# A minibinder for the strands and tail of an N-acetyltransferase

A methionine sits at the very end of the target chain, offering a flexible, oily side chain for a binder to lean against. The target is an N-acetyltransferase from Flavobacteriales, possibly just one domain of it, and the binder is a helical miniprotein of 69 residues. All structures and binding effects here are computed estimates that only experiments could confirm.

Target sequence: MEFVKTDDGKRGSVQLMDGTTEAGAMNYTWAGSDKIIIDHTHVNENYKGQGIGKQILENIIAWLRADNIKVMPLCPFAKAQFDKNADFRDVLM

Starting binder: SEEKLEEKLKGLSKEEMLKYFDKQVDKYAPDEDKEMLKSIAKDLKDWDKEDLRYIIVIILEIIIEENEN

In silico complex, binder last:
Amino acid sequence: MEFVKTDDGKRGSVQLMDGTTEAGAMNYTWAGSDKIIIDHTHVNENYKGQGIGKQILENIIAWLRADNIKVMPLCPFAKAQFDKNADFRDVLM
Amino acid sequence: SEEKLEEKLKGLSKEEMLKYFDKQVDKYAPDEDKEMLKSIAKDLKDWDKEDLRYIIVIILEIIIEENEN
């Protein structure tokens, strides 16, 4: 599977692609030059139970660490992931 | 709804939108999110009016929907 990031300077999305099929995506909104808000998470019904959402979040976190960006997880899925995984919390706003 | 929020904010000045945002955060946001959301609002006051409305609608739709569910 392959991660695909799109970002227009106001909003962005990180998708996990299985060939031409989207397995899931996580959407974010810029709230400053060094701050994002995760506002939506979607996992394709055919890919549920495979940790797709967590994998996408891990990819986002690696990017945030590399570029020194902080995140507010506003959507419920993202909130729950930060609640479950203490090692994700270094990027919290 | 997103359409109702957009209509509410359409005629407001930036100052009025930020005041409205602050009120909605106090009313609907989980307590643990309020301080951070208000900090974000402080950074937004230098944004142009369209960008401000755009992000406010996104945030408010989420906090209001989650509060109602």

At the start, the binder's helix 3 rests against the target's Met72, Ile37 and terminal Met93, with salt bridges to Lys35 and Lys79. Helix 4 runs across the target's strands, from Lys10 and Arg11 past Thr29, Ala31 and Asp39 to Leu74 and Pro76. Each step mutates the best design so far, the incumbent, and is compared with it.

## Helix 4 and the charged rim

Step 1 evaluates the binder's Ile62 to Thr, and the result is predicted to bind about as tightly as the incumbent. On helix 4, Ile62 touches the target's Asp39 and Leu74, while the smaller, more polar Thr reaches only Leu74. The binder's Ile63 takes over a Leu74 contact from Ile59, and its Glu32 pairs with target Lys79, which may offset the loss. Ile62 stays.

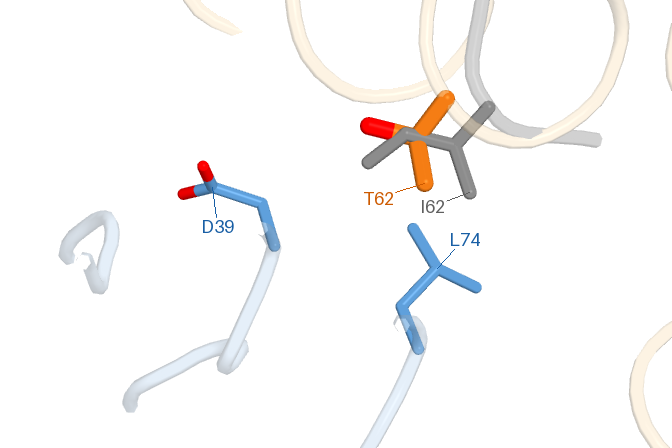
Ile62 to Thr beside target Asp39 and Leu74, with the old side chain gray, the new one orange and target residues blue. In every panel, a dashed line is a polar contact in that particular model; the description keeps to bonds found in a majority of the models.

In step 2, the model suggests that Glu32 to Gln, Asp33 to Gly and Asp51 to Leu leave affinity far lower than before. In the incumbent, Asp33 on helix 3 touches the target's Met72 and pairs with Lys79, Asp51 on helix 4 pairs with Lys10, and Glu32 has no lasting contact. The variant cannot be placed reliably. Removing acids that face lysines probably hurts, and glycine may loosen the helix, but the effects cannot be separated.

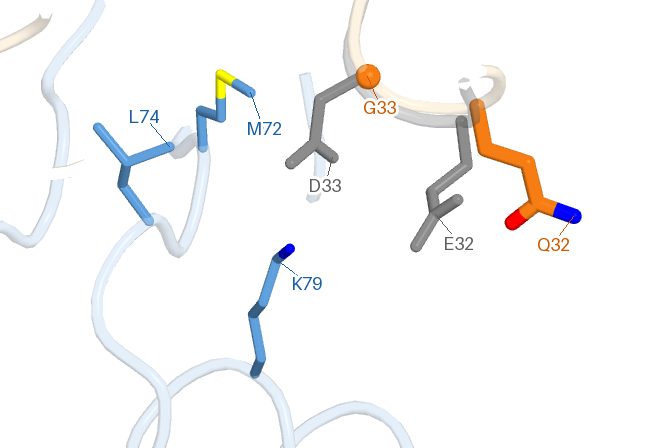
Asp33 to Gly and Glu32 to Gln, laid onto the earlier pose near target Met72, Leu74 and Lys79.

Step 3 sets Ile58 to Lys against the incumbent: the variant is expected to bind far more weakly. Ile58, midway along helix 4, lies against the target's Arg11 and Asp39, and with Lys the model finds no convincing arrangement. Pairing with Asp39 might look attractive, but a charge here would probably be partly buried and uncomfortably near Arg11.

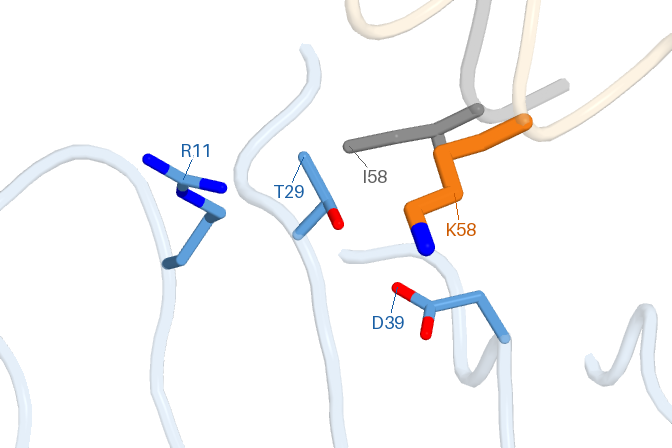
Ile58 to Lys with target Arg11, Thr29 and Asp39.

## Helix 3 and its neighbors on helix 4

With Met36 to Val in step 4, the predicted interaction benefits. Both side chains nestle from helix 3 against the target's Met72 and Met93, so the contacts alone do not explain the gain. Perhaps a compact, rigid side chain fits two flexible methionines better than another methionine does. Val36 joins the incumbent.

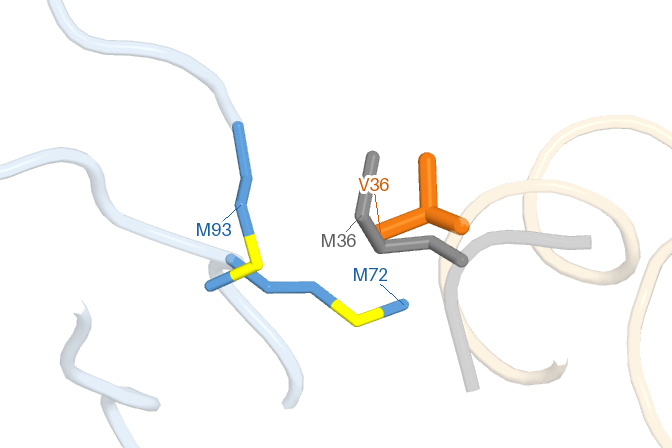
Met36 to Val against target Met72 and Met93.

Step 5 tests Asp43 to Tyr with Ile62 to Val, giving a much looser binder in the model. Asp43, on helix 3, has a salt bridge to the target's Lys35, whereas Tyr lies against Ala31 and Gly32. The binder's Trp47 moves from target Ala31 to Trp30, and Val62 keeps Leu74 but loses Asp39. Since the similarly sized Thr62 is tolerated, Tyr43 is the likelier culprit, though it is not tested alone.

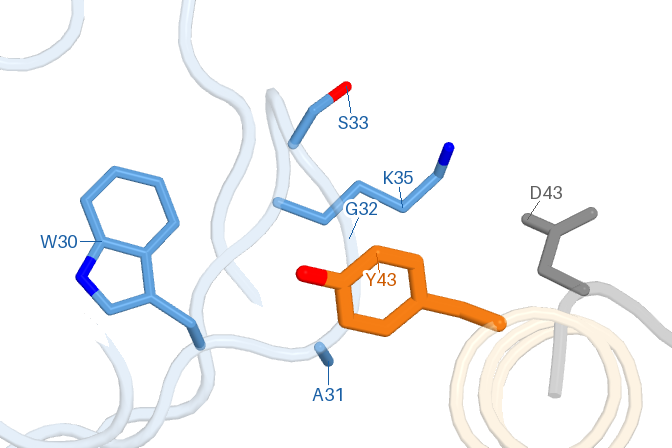
Asp43 to Tyr near target Trp30, Ala31, Gly32, Ser33 and Lys35.

For step 6, the calculations suggest that Ile55 to Leu and Ile63 to Trp, both on helix 4, lower affinity sharply. Ile55 spans the target's Thr29, Ala31 and Ile37, while Leu retains only Ala31. Ile63 just grazes target Leu74, and Trp finds no stable partner. The binder's Ile62 also lets go of Asp39, and its Glu66 of Pro76, hinting that this end of the helix is displaced. Neither mutation is kept.

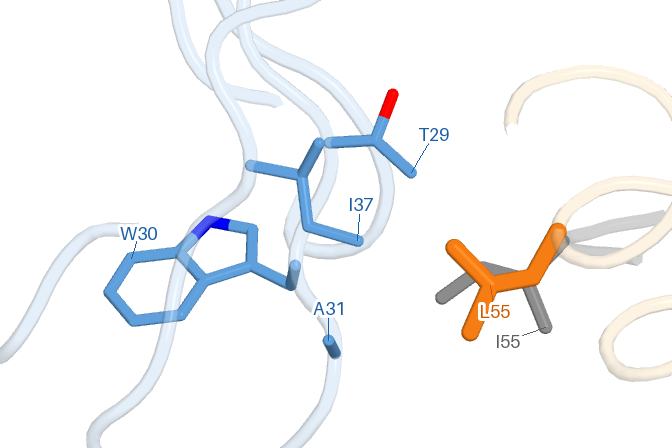
Ile55 to Leu over target Thr29, Trp30, Ala31 and Ile37.

## The middle of helix 4

Step 7 puts Asp43 to Glu with Ile58 to Val against the incumbent, and the variant is predicted to bind more weakly. Glu43 preserves the salt bridge to the target's Lys35 and also lies along that side chain. Ile58, which in this incumbent touches target Thr29 and Asp39, keeps only Asp39 as Val. These small changes do not reveal which mutation is responsible.

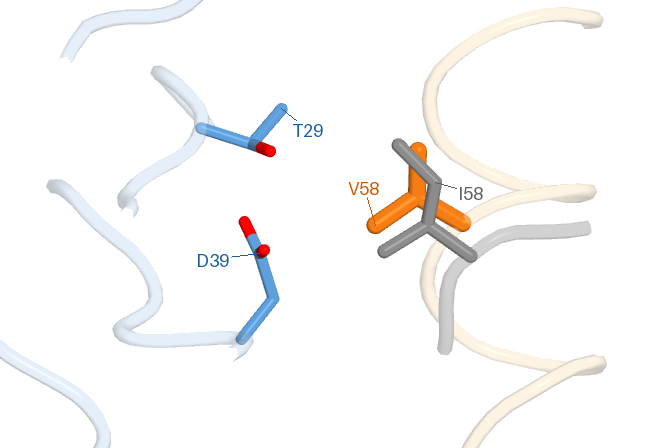
Ile58 to Val beside target Thr29 and Asp39.

Under Ile58 to Ala and Glu66 to Ala in step 8, the modelled interaction suffers badly. Ala58 gives up the target's Thr29 and Asp39 and only brushes Arg11, while Ala66, near the end of helix 4, no longer reaches Pro76. A methyl group is probably too short to fill these spaces, although the loss cannot be assigned to either site.

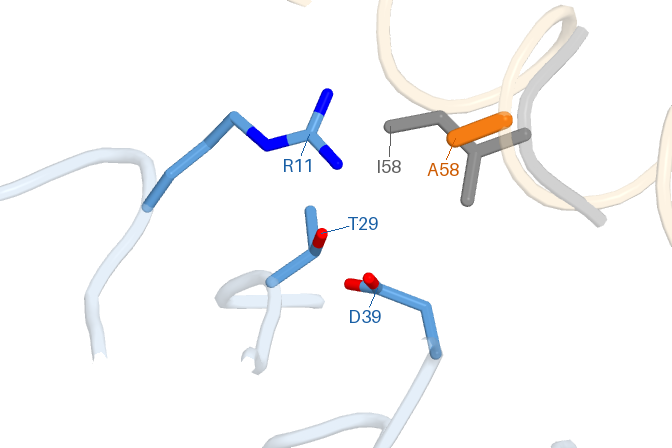
Ile58 to Ala with target Arg11, Thr29 and Asp39.

Step 9 evaluates Glu3 to Pro with Ile58 to Val, and the result is a tighter predicted binder. Position 3, at the start of helix 1, stays clear of the target either way. Val58 again keeps target Asp39 and loses Thr29, but the binder's Tyr54 now picks up Thr29. Proline can suit a helix's first turn, yet Val58's opposite fortunes in steps 7 and 9 remain largely unexplained. Both mutations enter the incumbent.

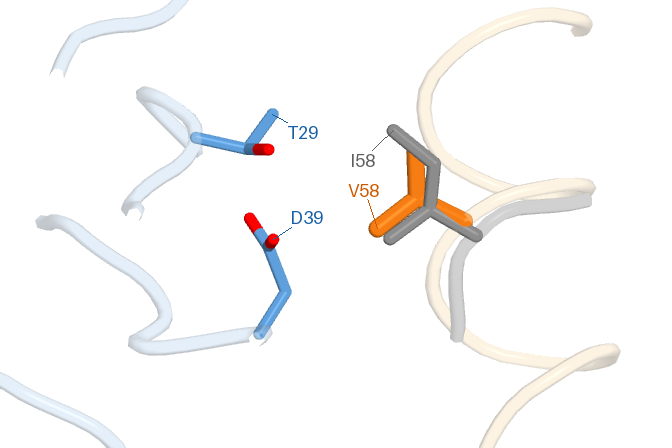
Ile58 to Val next to target Thr29 and Asp39.

## The aromatic residue beside Arg11

In step 10, the model indicates that Asp33 to Ala, Leu44 to Phe and Tyr54 to Phe leave affinity far below the incumbent's. Before the change, Asp33 meets the target's Met72 and Lys79, Leu44 on helix 3 skims Ala31, and Tyr54 on helix 4 rests on Thr29 and hydrogen-bonds to Arg11. Afterwards, no dependable binding geometry emerges. As in step 2, Asp33 is gone, which makes it a suspect, but the bulkier Phe44 could also disrupt the fit.

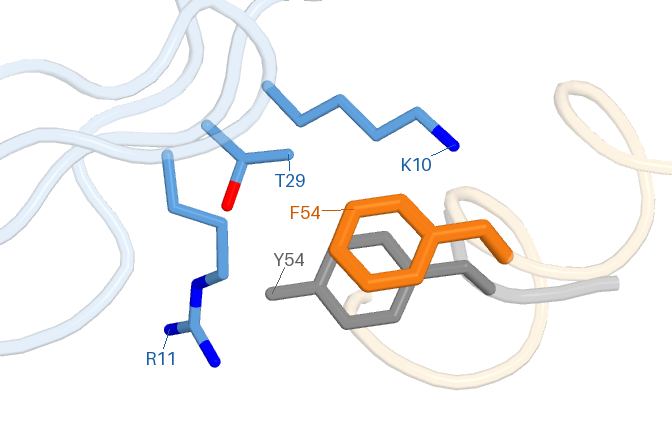
Tyr54 to Phe near target Lys10, Arg11 and Thr29.

Step 11 compares Ile40 to Leu, Tyr54 to Phe and Glu66 to Asn with the incumbent: the variant is expected to bind more tightly. On helix 3, Leu40 trades the target's Ile37 and Met93 for Ala31. Phe54 loses the hydrogen bond to Arg11 but lies against Lys10, Arg11 and Thr29, where long side chains offer a ring some nonpolar surface. Asn66 keeps Pro76 and adds a hydrogen bond to the backbone of Leu74, a natural job for an amide.

Nearby, the binder's Val58 shifts from target Asp39 to Thr29, its Ile55 leaves Ile37, and its Glu32 settles against Lys79. All three mutations are carried forward with shared credit, and Phe54 looks unlikely to be the sole cause of step 10's outcome.

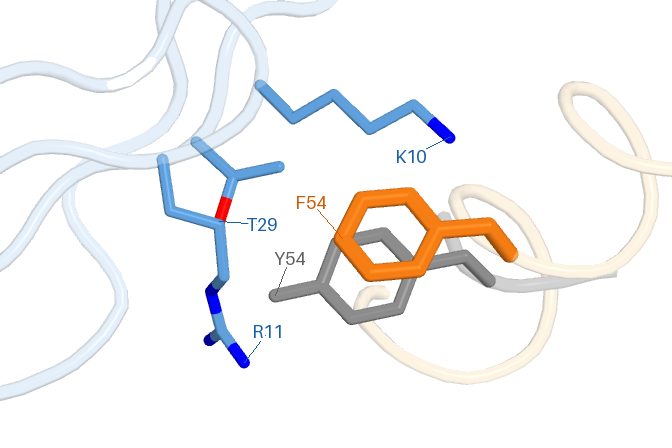
Tyr54 to Phe against target Lys10, Arg11 and Thr29.

## Around Ala31 and Lys35

With Ile55 to Leu alone in step 12, the predicted interaction is essentially unaffected. Leu holds the target's Ala31 but drops Thr29, as does the neighboring binder residue Phe54. This tolerance points toward Trp63 as the trouble in step 6, although the background has changed since then. The incumbent keeps Ile55.

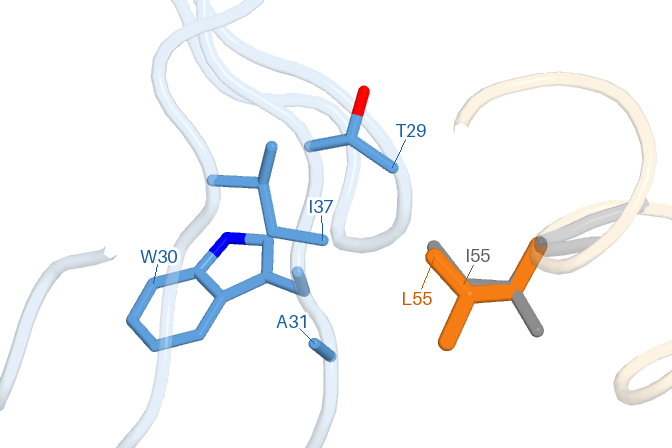
Ile55 to Leu beside target Thr29, Trp30, Ala31 and Ile37.

Step 13 tests Asp43 to Glu by itself, producing a binder about as tight as the incumbent in the model. The longer acid retains the salt bridge to the target's Lys35 and adds side-chain contact with it. Charge seems to matter more than length here, and Asp43 remains.

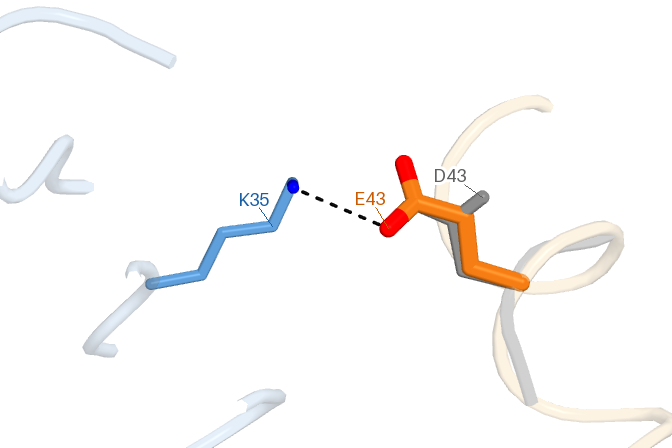
Asp43 to Glu facing target Lys35.

In step 14, the model suggests that Asp43 to Arg, Ile55 to His and Val58 to Ile leave affinity much lower. Arg43 abandons the target's Lys35, lies against Trp30, Ala31 and Gly32, and hydrogen-bonds to the backbones of Gly9 and Trp30. His55 exchanges Ala31 for Arg11 and hydrogen-bonds to Thr29, while Ile58 leaves Thr29 and scarcely reaches Asp39. The whole binder shifts, breaking the salt bridges from its Glu32 and Asp33 to target Lys79. Charge reversal beside Lys35 is one plausible cause, and the new hydrogen bonds do not appear to compensate.

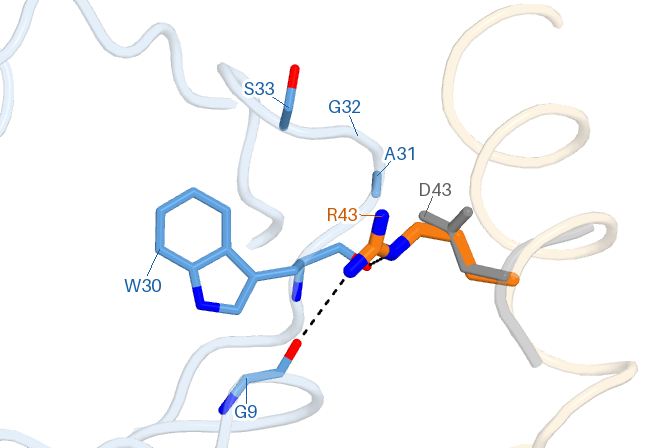
Asp43 to Arg, with the old binder laid onto the new pose, near target Gly9, Trp30, Ala31, Gly32 and Ser33.

## Outer positions and the hydrophobic center

Step 15 sets Val57 to Thr against the incumbent, and the two are predicted to bind about equally. Neither side chain at this helix 4 position maintains contact with the target, and their shapes are similar, which likely explains the indifference. Val57 stays.

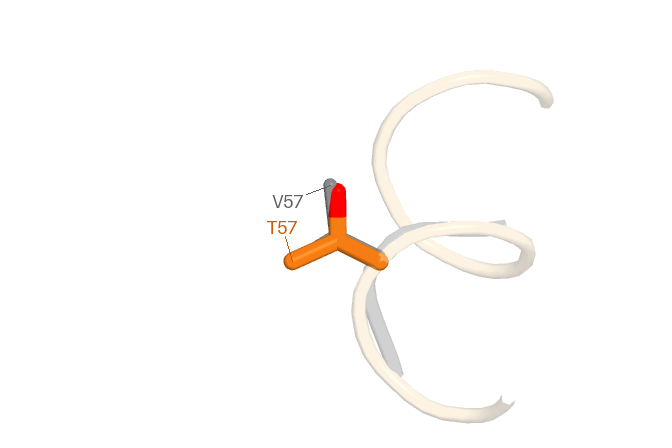
Val57 to Thr, with no target residue close enough to draw.

With Lys42 to Glu, Asp43 to Glu and Ile55 to Leu in step 16, the computed interaction hardly changes. Position 42 on helix 3 engages the target with neither charge. Glu43 still pairs with target Lys35, and Leu55 keeps Ala31 while it and Phe54 lose Thr29. Two mutations that are neutral separately stay so in this combination, and the incumbent stands.

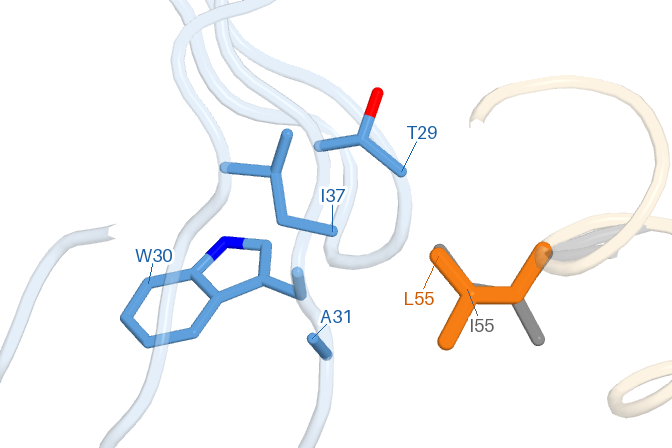
Ile55 to Leu among target Thr29, Trp30, Ala31 and Ile37.

Step 17 evaluates Glu32 to His, Leu37 to Glu and Ile59 to Asn, yielding a far looser predicted binder. In the incumbent, Glu32 pairs with the target's Lys79, the binder's Leu37 covers Met72, and Ile59 sits between target Ile37 and Leu74. The variant's position on the target is uncertain. Putting polar groups against greasy surfaces is probably costly, as may be the loss of an acid, but no single mutation can be blamed.

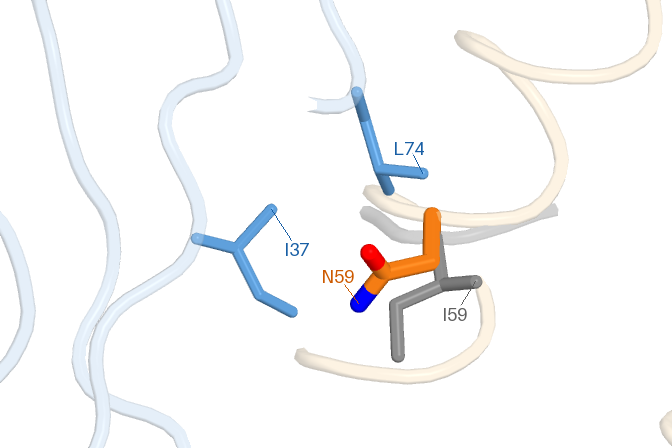
Ile59 to Asn, laid onto the earlier pose beside target Ile37 and Leu74.

## What this target wants

The best design overall comes from step 11, carrying Glu3 to Pro, Met36 to Val, Ile40 to Leu, Tyr54 to Phe, Ile58 to Val and Glu66 to Asn. It is predicted to bind far better than the start, with a confidently modelled interface.

Final binder: SEPKLEEKLKGLSKEEMLKYFDKQVDKYAPDEDKEVLKSLAKDLKDWDKEDLRFIIVVILEIIIENNEN

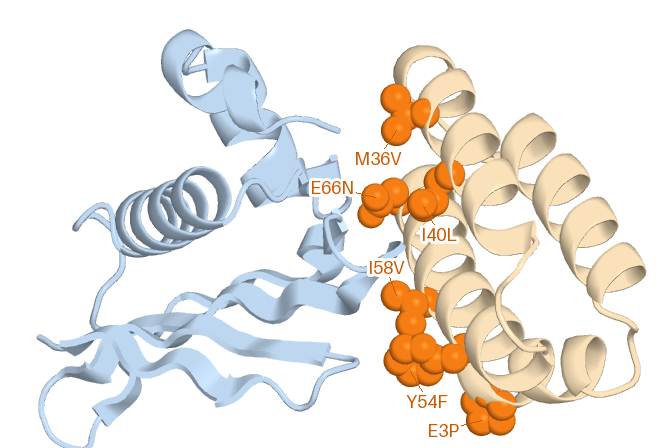
The final complex, with the target pale blue, the binder pale orange and side chains that differ from the start as orange spheres.

The predictions favor a hydrophobic center of modestly sized side chains. On the binder's helix 3, Val36 and Leu37 cover the target's methionine patch, with Val36 the only gain traced to a single mutation. Binder Leu40, Trp47 and Ile or Leu at 55 surround target Ala31. Along helix 4, an aromatic ring at 54 lies by target Lys10 and Arg11, Val58 meets Thr29, and Ile59 and Ile or Thr at 62 meet Leu74, whose backbone suits the amide of Asn66.

Around that center, the predictions favor acids facing the target's lysines: binder Glu32 and Asp33 for Lys79, Asp or Glu at 43 for Lys35, and Asp51 for Lys10. They argue most directly against Lys at 58. On the evidence of combined mutations, they also discourage removing those acids, shrinking 58 to Ala, adding bulk at 44 or 63, and placing polar side chains at binder positions 37 and 59.